# Shaping an antibody interface against a Streptomyces acyl carrier protein

The target is an acyl carrier protein from Streptomyces: MFRRNKIESKNESNGESASEAGPVTEEAIRGWMVDYLQNKLSVDPSQVDTTRSFEDYGLDSRAGIQMCGKLEKFVELRLSPALLYEHSSIDAVATHLGQRLSEESSH

The starting binder is an antibody Fv with heavy and light variable domains: VH: QITLKESGPTLVKPTQTLTLTCTVSGFSLTLHNVHWIRQPPGKALEWLGVIKVYGPNAYNAAFMSRLTITKDNSKNQVVLTMNNMDPVDTATYYCARQNSRSGAGAYWGQGTLVTVSS VL: DIQMTQSPSSLSASVGDRVTITCKASQDIDDELAWYQQKPGKAPKLLIYDASNRDTGVPDRFSGSGYGTDFTFTISSLQPEDIATYFCQQYDSLPYTFGQGTKLEIK

In silico complex, binder last:
């Protein structure tokens, strides 16, 4: 599990750094969710597709609630239990939450 | 035939920058995360960071200000850069591919001892 | 950071003995724990992942158990080639952390 205070993002391009105290990004959320699938749900890396629905991965309601709870701690926002129904893939969730967090920090 | 091999200098002076290259074979850097871990002589392993297929790199906060991990998928290389080396950074440095089903390190390089001294 | 405390720090046993090493996490890590064997001058070798799963090719005499904070590693019948240092590692939260190791010797 990644915590904001313990993780500073850096760009993949050489010589650039995104390491600063700030809101979690869409890219960080996508990475967190992929890590969760691989580590907690044992999804093979070759089967990871961030556009696939959580249902297609076999995520049941209990696993989905648990994942939402841990994601809530990672992004430091209260999240609806309906999140994974309304945004049914890693990309959909990451884009939605990344935009929400980015817009809040820009004000 | 999954292999990882660390290469680079074995001796650096205090304040210098260390650059180590992990050359991998038998797997794709587009599918598998690679970690850097070090072991000071006679001491426990210390996790340094990970370069991930998805998402930003993650670094141990104790080293984050001076540590950068990059990769070139086409050259099968992962590169560790660590600035401002100090004698306490003397250690064997390892790269390791993450297990397919967990966060454990399933495949490790042989390691390279880096000595930091005047 | 999650502290991993191993017991004992060193152990001397005879061929054929049952050997038990414990690892305690400073907070709940579910089953996200690995056991490694390290021989002098060599890289660690993964033996057990997710607390209880043997890695491919690991002999049946090696086993692990535990969930939450308390974990046990067992060698059911010690062999001469098992002389090594054994480490636990958690991968529930960053930074990943290792136990200090248990040095195992043959009497």

The site centres on target residues Glu27 to Thr50, a stretch of helix and loop, with Lys70 nearby. It offers charged groups at Asp35 and Lys40, polar ones at Asn39 and Ser42, and nonpolar surface at Val34, Pro45 and Val48. Binder residues are labelled heavy or light, and numbering is sequential along each chain.

All structures and binding effects here are computed estimates that await experimental testing. Each trial is compared with the baseline, the best design up to that point.

## The loops facing Ser42 and Lys10

Trial 1 makes light D50H in CDR-L2, where the aspartate only grazes target Ser42. The variant is predicted to bind more tightly and becomes the baseline. The histidine rests against target Asn39 and hydrogen-bonds to its backbone, so the ring probably bridges a gap that the shorter acid leaves open.

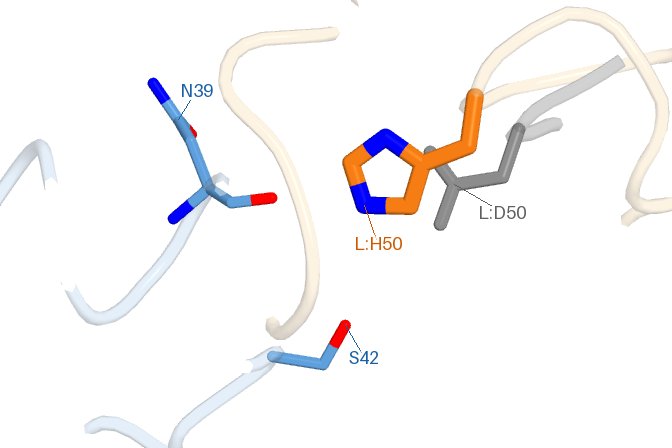
Light D50H is shown with target Asn39 and Ser42, with the old side chain gray, the new one orange and target residues blue. Only one of the repeated predictions is pictured each time, with dashes for its possible hydrogen bonds; the text counts only contacts that most of the models share.

Trial 2 makes heavy N57Y in CDR-H2, replacing an asparagine that brushes target Lys10. For this variant, the modelled interface binds worse, and the asparagine stays. The pose shifts and the tyrosine finds no lasting partner, suggesting that its bulk brings nothing in return.

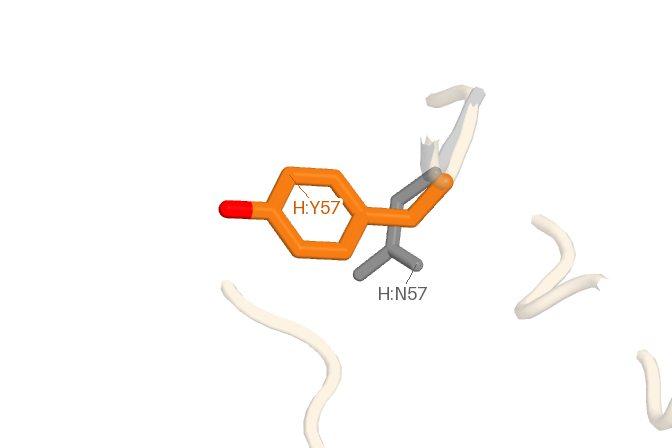
Heavy N57Y is shown with the old binder laid onto the new pose and no target residue near enough to draw.

Trial 3 changes the binder by heavy R101K in CDR-H3, where the arginine lies against target Ser42. What follows is a predicted enhancement, and the mutation is kept. In an adjusted pose, the lysine makes a backbone hydrogen bond with Ser42. Its slimmer side chain may help the loop settle while preserving the charge.

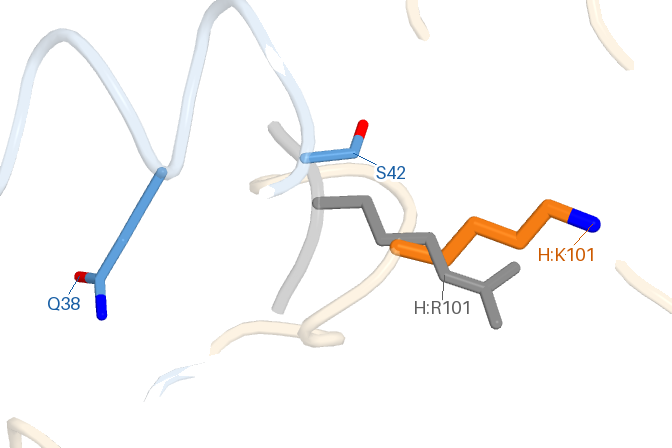
Heavy R101K is shown with target Gln38 and Ser42.

## The flanks at Ala28 and Lys70

Trial 4 makes heavy P56S, removing a CDR-H2 proline that sits on target Ala28. Computed binding is looser than the baseline, so the proline remains. The serine only skims target Ser9 and Glu27, although the shifted pose brings heavy Trp47 and light Pro95 against target Ile7. Proline's rigid, nonpolar ring may both shape the loop and fit the helix.

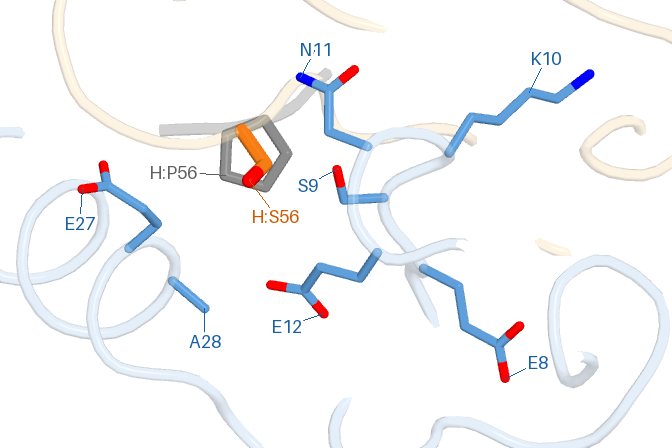
Heavy P56S is shown with target residues including Ser9, Glu27 and Ala28.

Trial 5 combines light D30S and D92Y. Light Asp30 forms salt bridges with target Lys40 and Lys70, and light Asp92 pairs with Lys70. The interface is predicted to bind worse, and both mutations are dropped. The serine hydrogen-bonds to Lys40, while the tyrosine lies against Lys70 and makes a backbone hydrogen bond with it. Neutral contacts seem poor substitutes for charge pairing, though neither mutation is tested alone.

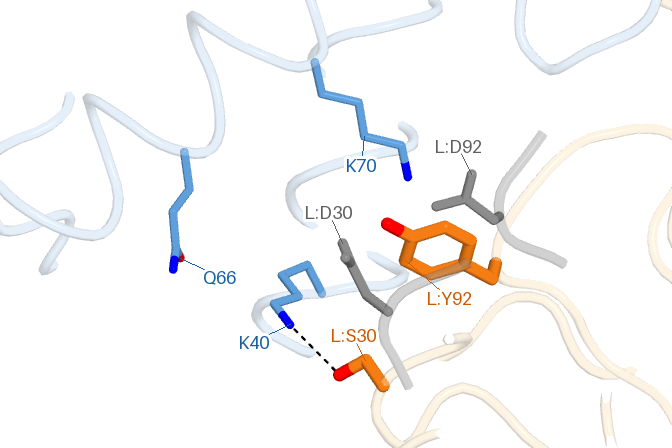
Light D30S and D92Y are shown with target Lys40, Gln66 and Lys70.

Trial 6 makes heavy P56Y, again replacing the proline on target Ala28. The computed result is impaired binding, and the baseline stands. The tyrosine leans on target Ser9 and Glu27, and backbone hydrogen bonds appear elsewhere, but light Asp92 loses its salt bridge to target Lys70. With both small and large replacements falling short, proline's backbone constraint is a plausible explanation.

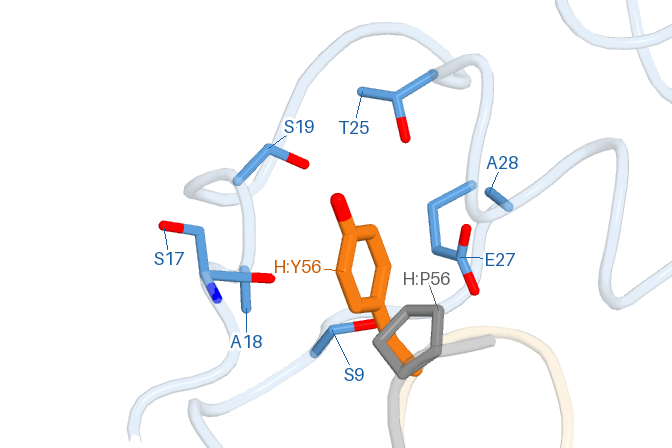
Heavy P56Y is shown with target residues including Ser9, Glu27 and Ala28.

## The heavy chain over Pro45 and Val34

Trial 7 pairs heavy L31I with heavy G105A. The CDR-H1 leucine just reaches target Pro45, and the CDR-H3 glycine has no stable target contact. The variant is expected to bind more tightly, and both mutations join the baseline. The isoleucine packs against target Pro45 and Ser46, while the alanine stays out of contact. Branching nearer the backbone may fit this surface better, but an indirect effect of alanine on its loop cannot be excluded.

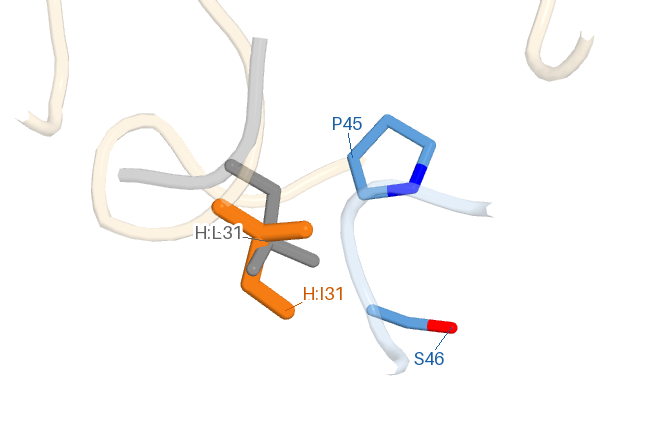
Heavy L31I is shown with target Pro45 and Ser46.

Trial 8 combines heavy Y54Q and P56L. The tyrosine covers target Arg30, Val34, Val48 and Thr50, and the proline now meets Glu27 and Ala28. The modelled interface binds far worse, and the pair is discarded. Glutamine retains only Val34, and leucine only Glu27. Losing the broad aromatic surface is probably costly, although its share cannot be separated from that of the proline.

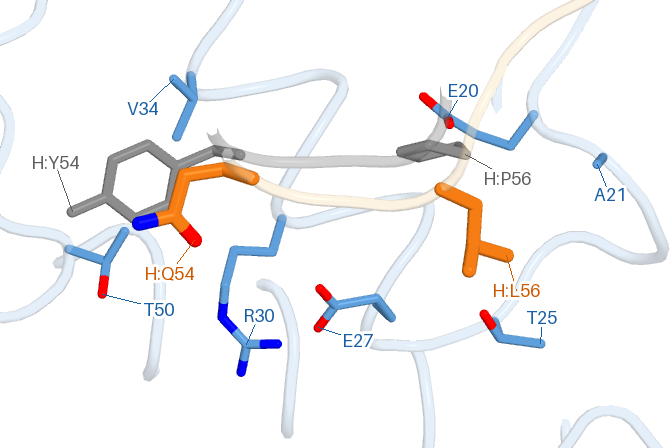
Heavy Y54Q and P56L are shown with target residues including Glu27, Arg30, Val34 and Thr50.

Trial 9 makes heavy S100R in CDR-H3, where the serine lightly borders target Ser42, Val43, Asp44 and Pro45. A large impairment is predicted, and the serine stays. The variant cannot be placed reliably on the target, so its contacts are unknown. Despite the nearby negative charge of Asp44, there may be too little room for arginine.

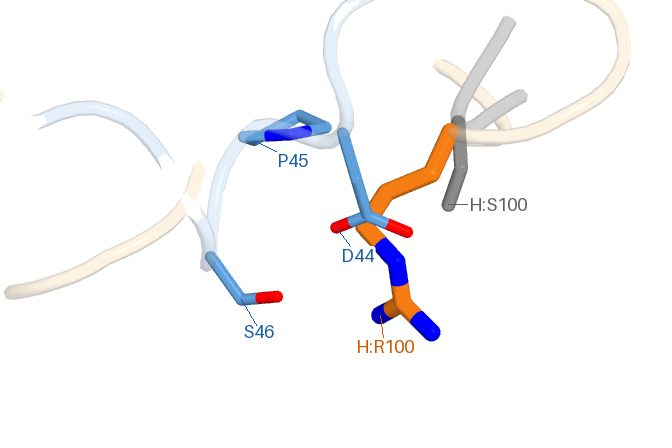
Heavy S100R is laid onto the earlier design's pose beside target Asp44, Pro45 and Ser46.

Trial 10 replaces the same lightly touching serine through heavy S100V. Predicted binding is looser, leaving the baseline unchanged. The valine presses on target Asp44 and Pro45, and the pose moves, adding heavy-chain contacts with target Ser9 and Lys10. More contact need not mean a better fit: a small polar residue may suit this close approach to the target loop.

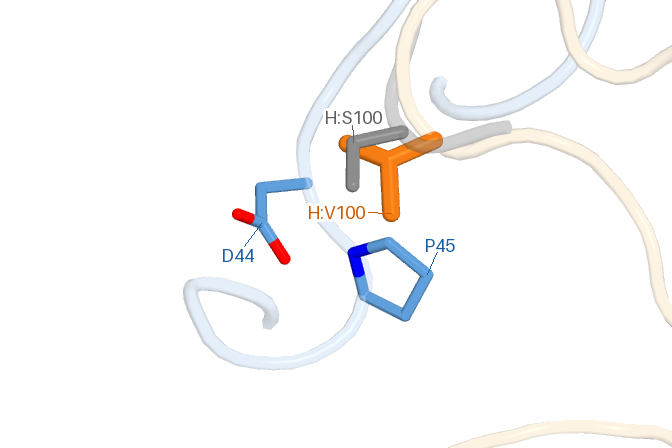
Heavy S100V is shown with target Asp44 and Pro45.

## Along the helix from Arg30 to Lys40

Trial 11 makes light E32D, shortening a CDR-L1 glutamate that lies along target Lys40 and forms a salt bridge with it. The interface is predicted to bind about the same, and the glutamate is retained. Aspartate preserves both interactions, and light Asp92 also pairs with Lys40 in the shifted pose. Side-chain length seems to matter little while the charge is kept.

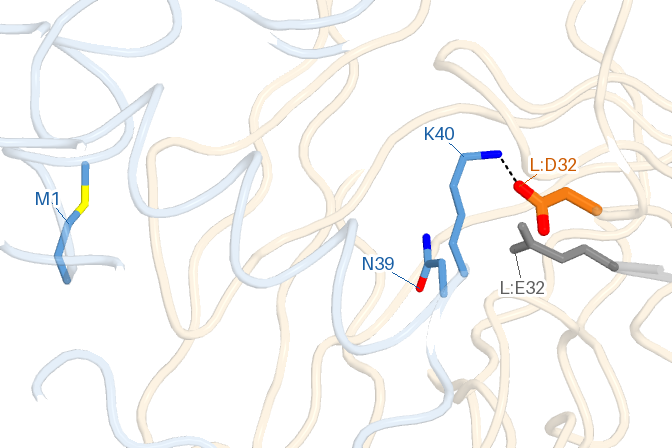
Light E32D is shown with target Met1, Asn39 and Lys40.

Trial 12 introduces heavy Y54T and A58N. The tyrosine spans target Arg30, Val34, Val48 and Thr50, whereas the alanine has no regular partner. Severe impairment follows in the prediction, with no dependable pose, and neither mutation is kept. Threonine is probably too small to replace the ring. This agrees with trial 8, though both trials carry a second mutation.

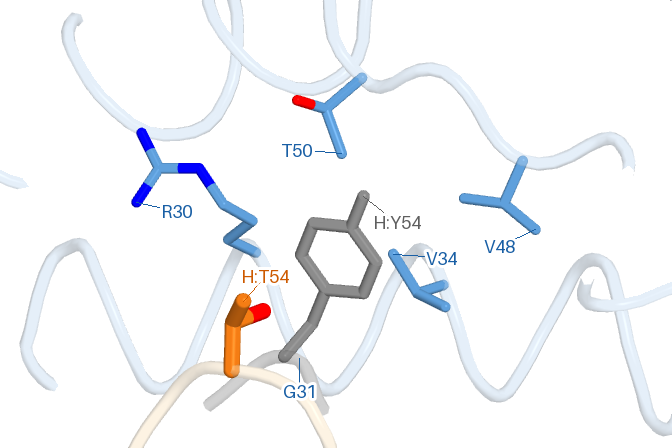
Heavy Y54T is laid onto the earlier design's pose beside target Arg30, Gly31, Val34, Val48 and Thr50.

Trial 13 makes light L94R in CDR-L3, where the baseline leucine makes no consistent target contact. Computed binding is on par with the baseline, so the leucine stays. The arginine forms a salt bridge with target Asp35, but the cost of ordering and desolvating a long charged side chain may cancel the benefit.

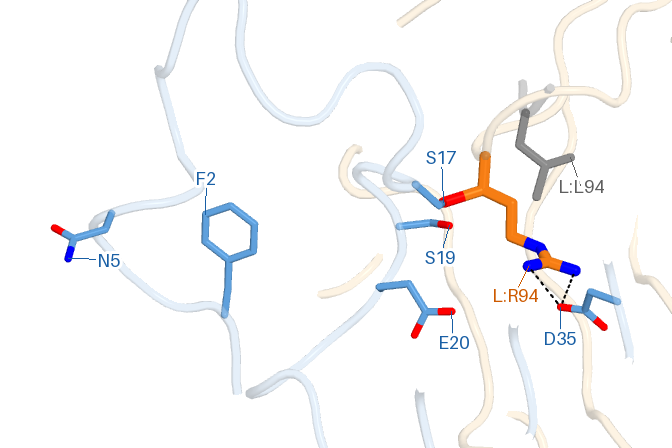
Light L94R is shown with target residues including Phe2, Glu20 and Asp35.

Trial 14 combines heavy S100A, at the serine skirting target Ser42 to Pro45, with light L94N, at the unengaged leucine. The modelled interface binds worse, and the pair is set aside. Alanine grazes target Val43, Asp44 and Pro45, and asparagine brushes Gly15. These faint contacts do not explain the loss. The serine hydroxyl may matter, but either mutation could be responsible.

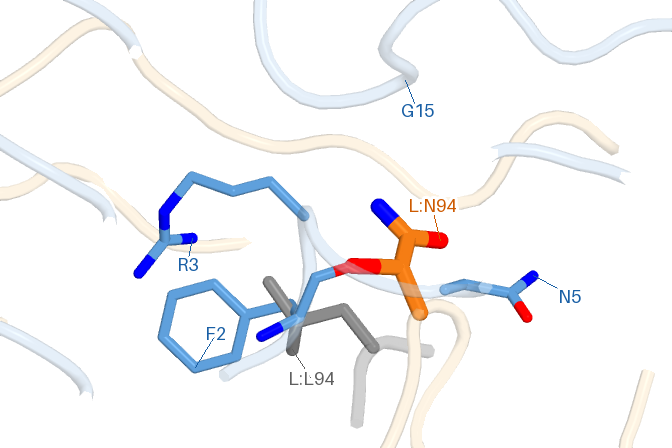
Light L94N is shown with target Phe2, Arg3, Asn5 and Gly15.

Trial 15 changes the same serine and leucine by heavy S100V and light L94R. The predicted impairment is large, and the baseline holds. Valine again meets target Asp44 and Pro45, and arginine pairs with Asp35, but light Tyr96 loses its hydrogen bond to target Asn39. A mutation that is neutral alone appears to deepen the valine's penalty, perhaps because the two favor incompatible poses.

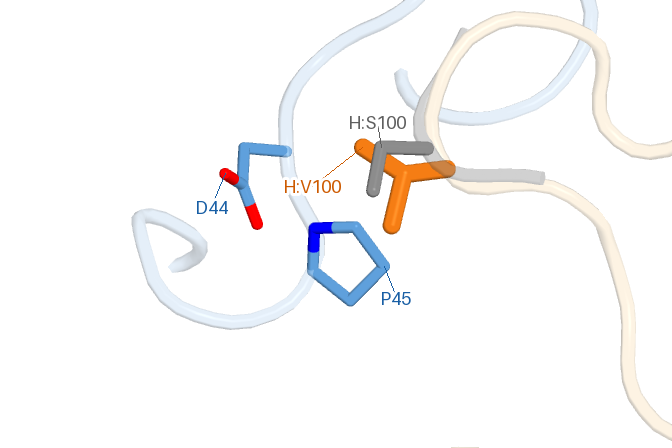
Heavy S100V is shown in the double variant with target Asp44 and Pro45.

## Asp35, Asn39 and the target's N-terminus

Trial 16 makes heavy G103Q in CDR-H3, where the glycine lies at the edge of contact with target Asn39. Expected binding is level with the baseline, and the glycine remains. Glutamine skims target Met1, Phe2, Asp35 and Asn39. As the pose moves, light Asp31 replaces light Asp30 at target Lys40 and other contacts form, but heavy Gln98 and Lys101 lose their hydrogen bonds to the target. Gains and losses apparently balance.

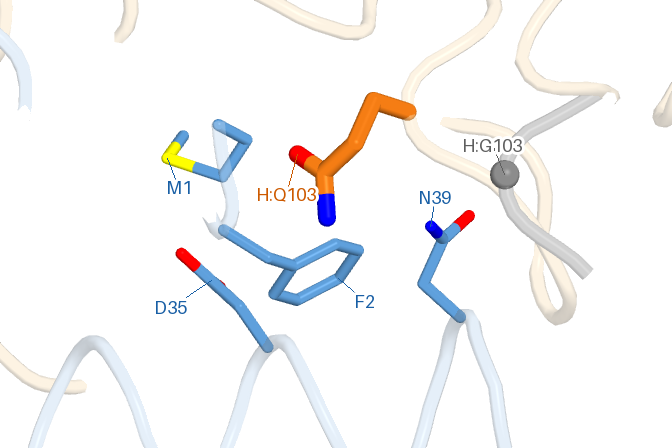
Heavy G103Q is shown with target Met1, Phe2, Asp35 and Asn39.

Trial 17 makes heavy K52E, reversing the charge of a CDR-H2 lysine that forms a salt bridge with target Asp35. The interface is predicted to bind far worse, so the lysine stays. No trustworthy pose emerges. The likely cause is that an attraction gives way to repulsion between acids.

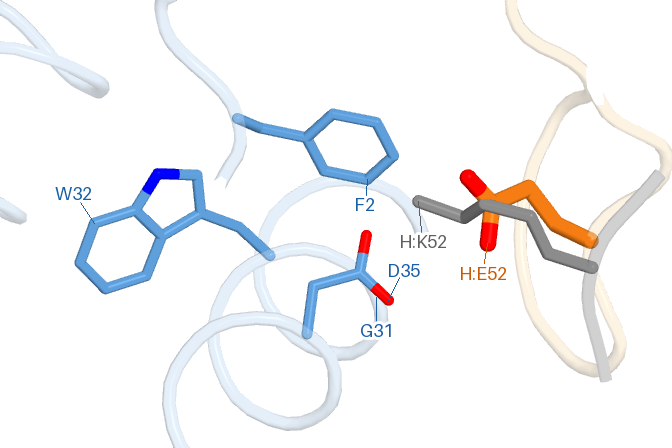
Heavy K52E is laid onto the earlier design's pose beside target Phe2, Gly31, Trp32 and Asp35.

Trial 18 makes light S93G at a CDR-L3 serine with no persistent target contact. No net effect on binding is computed, and the serine is retained. Glycine just reaches target Met1, and light Gln27 gains a hydrogen bond to target Arg3. Contacts with this possibly mobile end of the target seem to add little.

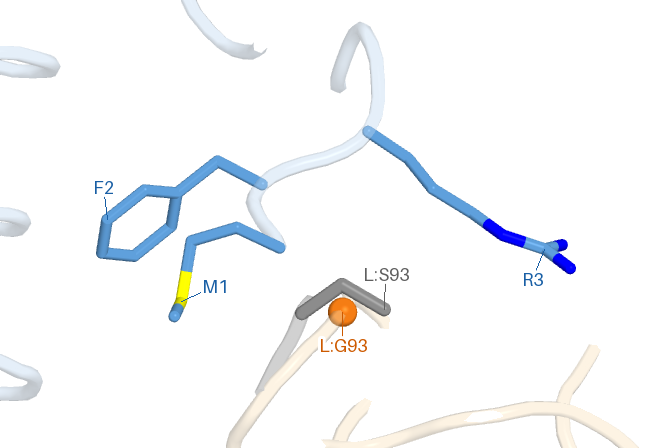
Light S93G is shown with target Met1, Phe2 and Arg3.

## The whole interface

The best design is the trial 7 variant, carrying light D50H and heavy L31I, R101K and G105A. It is predicted to bind far better than the start, with a confidently modelled interface.

Its sequence is: VH: QITLKESGPTLVKPTQTLTLTCTVSGFSLTIHNVHWIRQPPGKALEWLGVIKVYGPNAYNAAFMSRLTITKDNSKNQVVLTMNNMDPVDTATYYCARQNSKSGAAAYWGQGTLVTVSS VL: DIQMTQSPSSLSASVGDRVTITCKASQDIDDELAWYQQKPGKAPKLLIYHASNRDTGVPDRFSGSGYGTDFTFTISSLQPEDIATYFCQQYDSLPYTFGQGTKLEIK

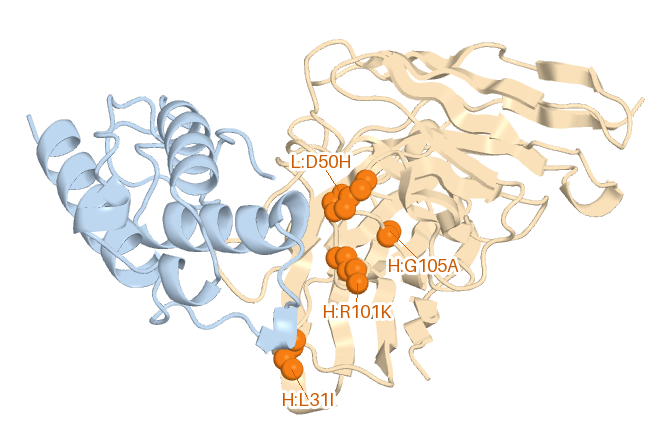
The final complex is shown with the target pale blue, the binder pale orange and side chains that differ from the start as orange spheres.

The predictions favor complementary charges: positive heavy Lys52 against target Asp35, and light-chain acids facing target Lys40 and Lys70, notably Asp30 and either glutamate or aspartate at position 32. They also favor shaped packing, with aromatic heavy Tyr54 over target Val34 and Val48, rigid heavy Pro56 at target Ala28, and heavy Ile31 and His32 on target Pro45. The evidence for light Asp30 and heavy Tyr54 and Ile31 comes from paired mutations.

Polar groups complete the interface. Heavy Gln98 and light Tyr96 hydrogen-bond to target Asn39, while heavy Lys101 and light His50 bond to target Ser42 in the final pose. Heavy position 100 does best as a small, polar serine. The predictions argue against enlarging that serine, reversing the charge at heavy 52, replacing heavy Tyr54 or Pro56, or removing light Asp30 and Asp92 together, and they show no advantage in reaching for the target's N-terminus.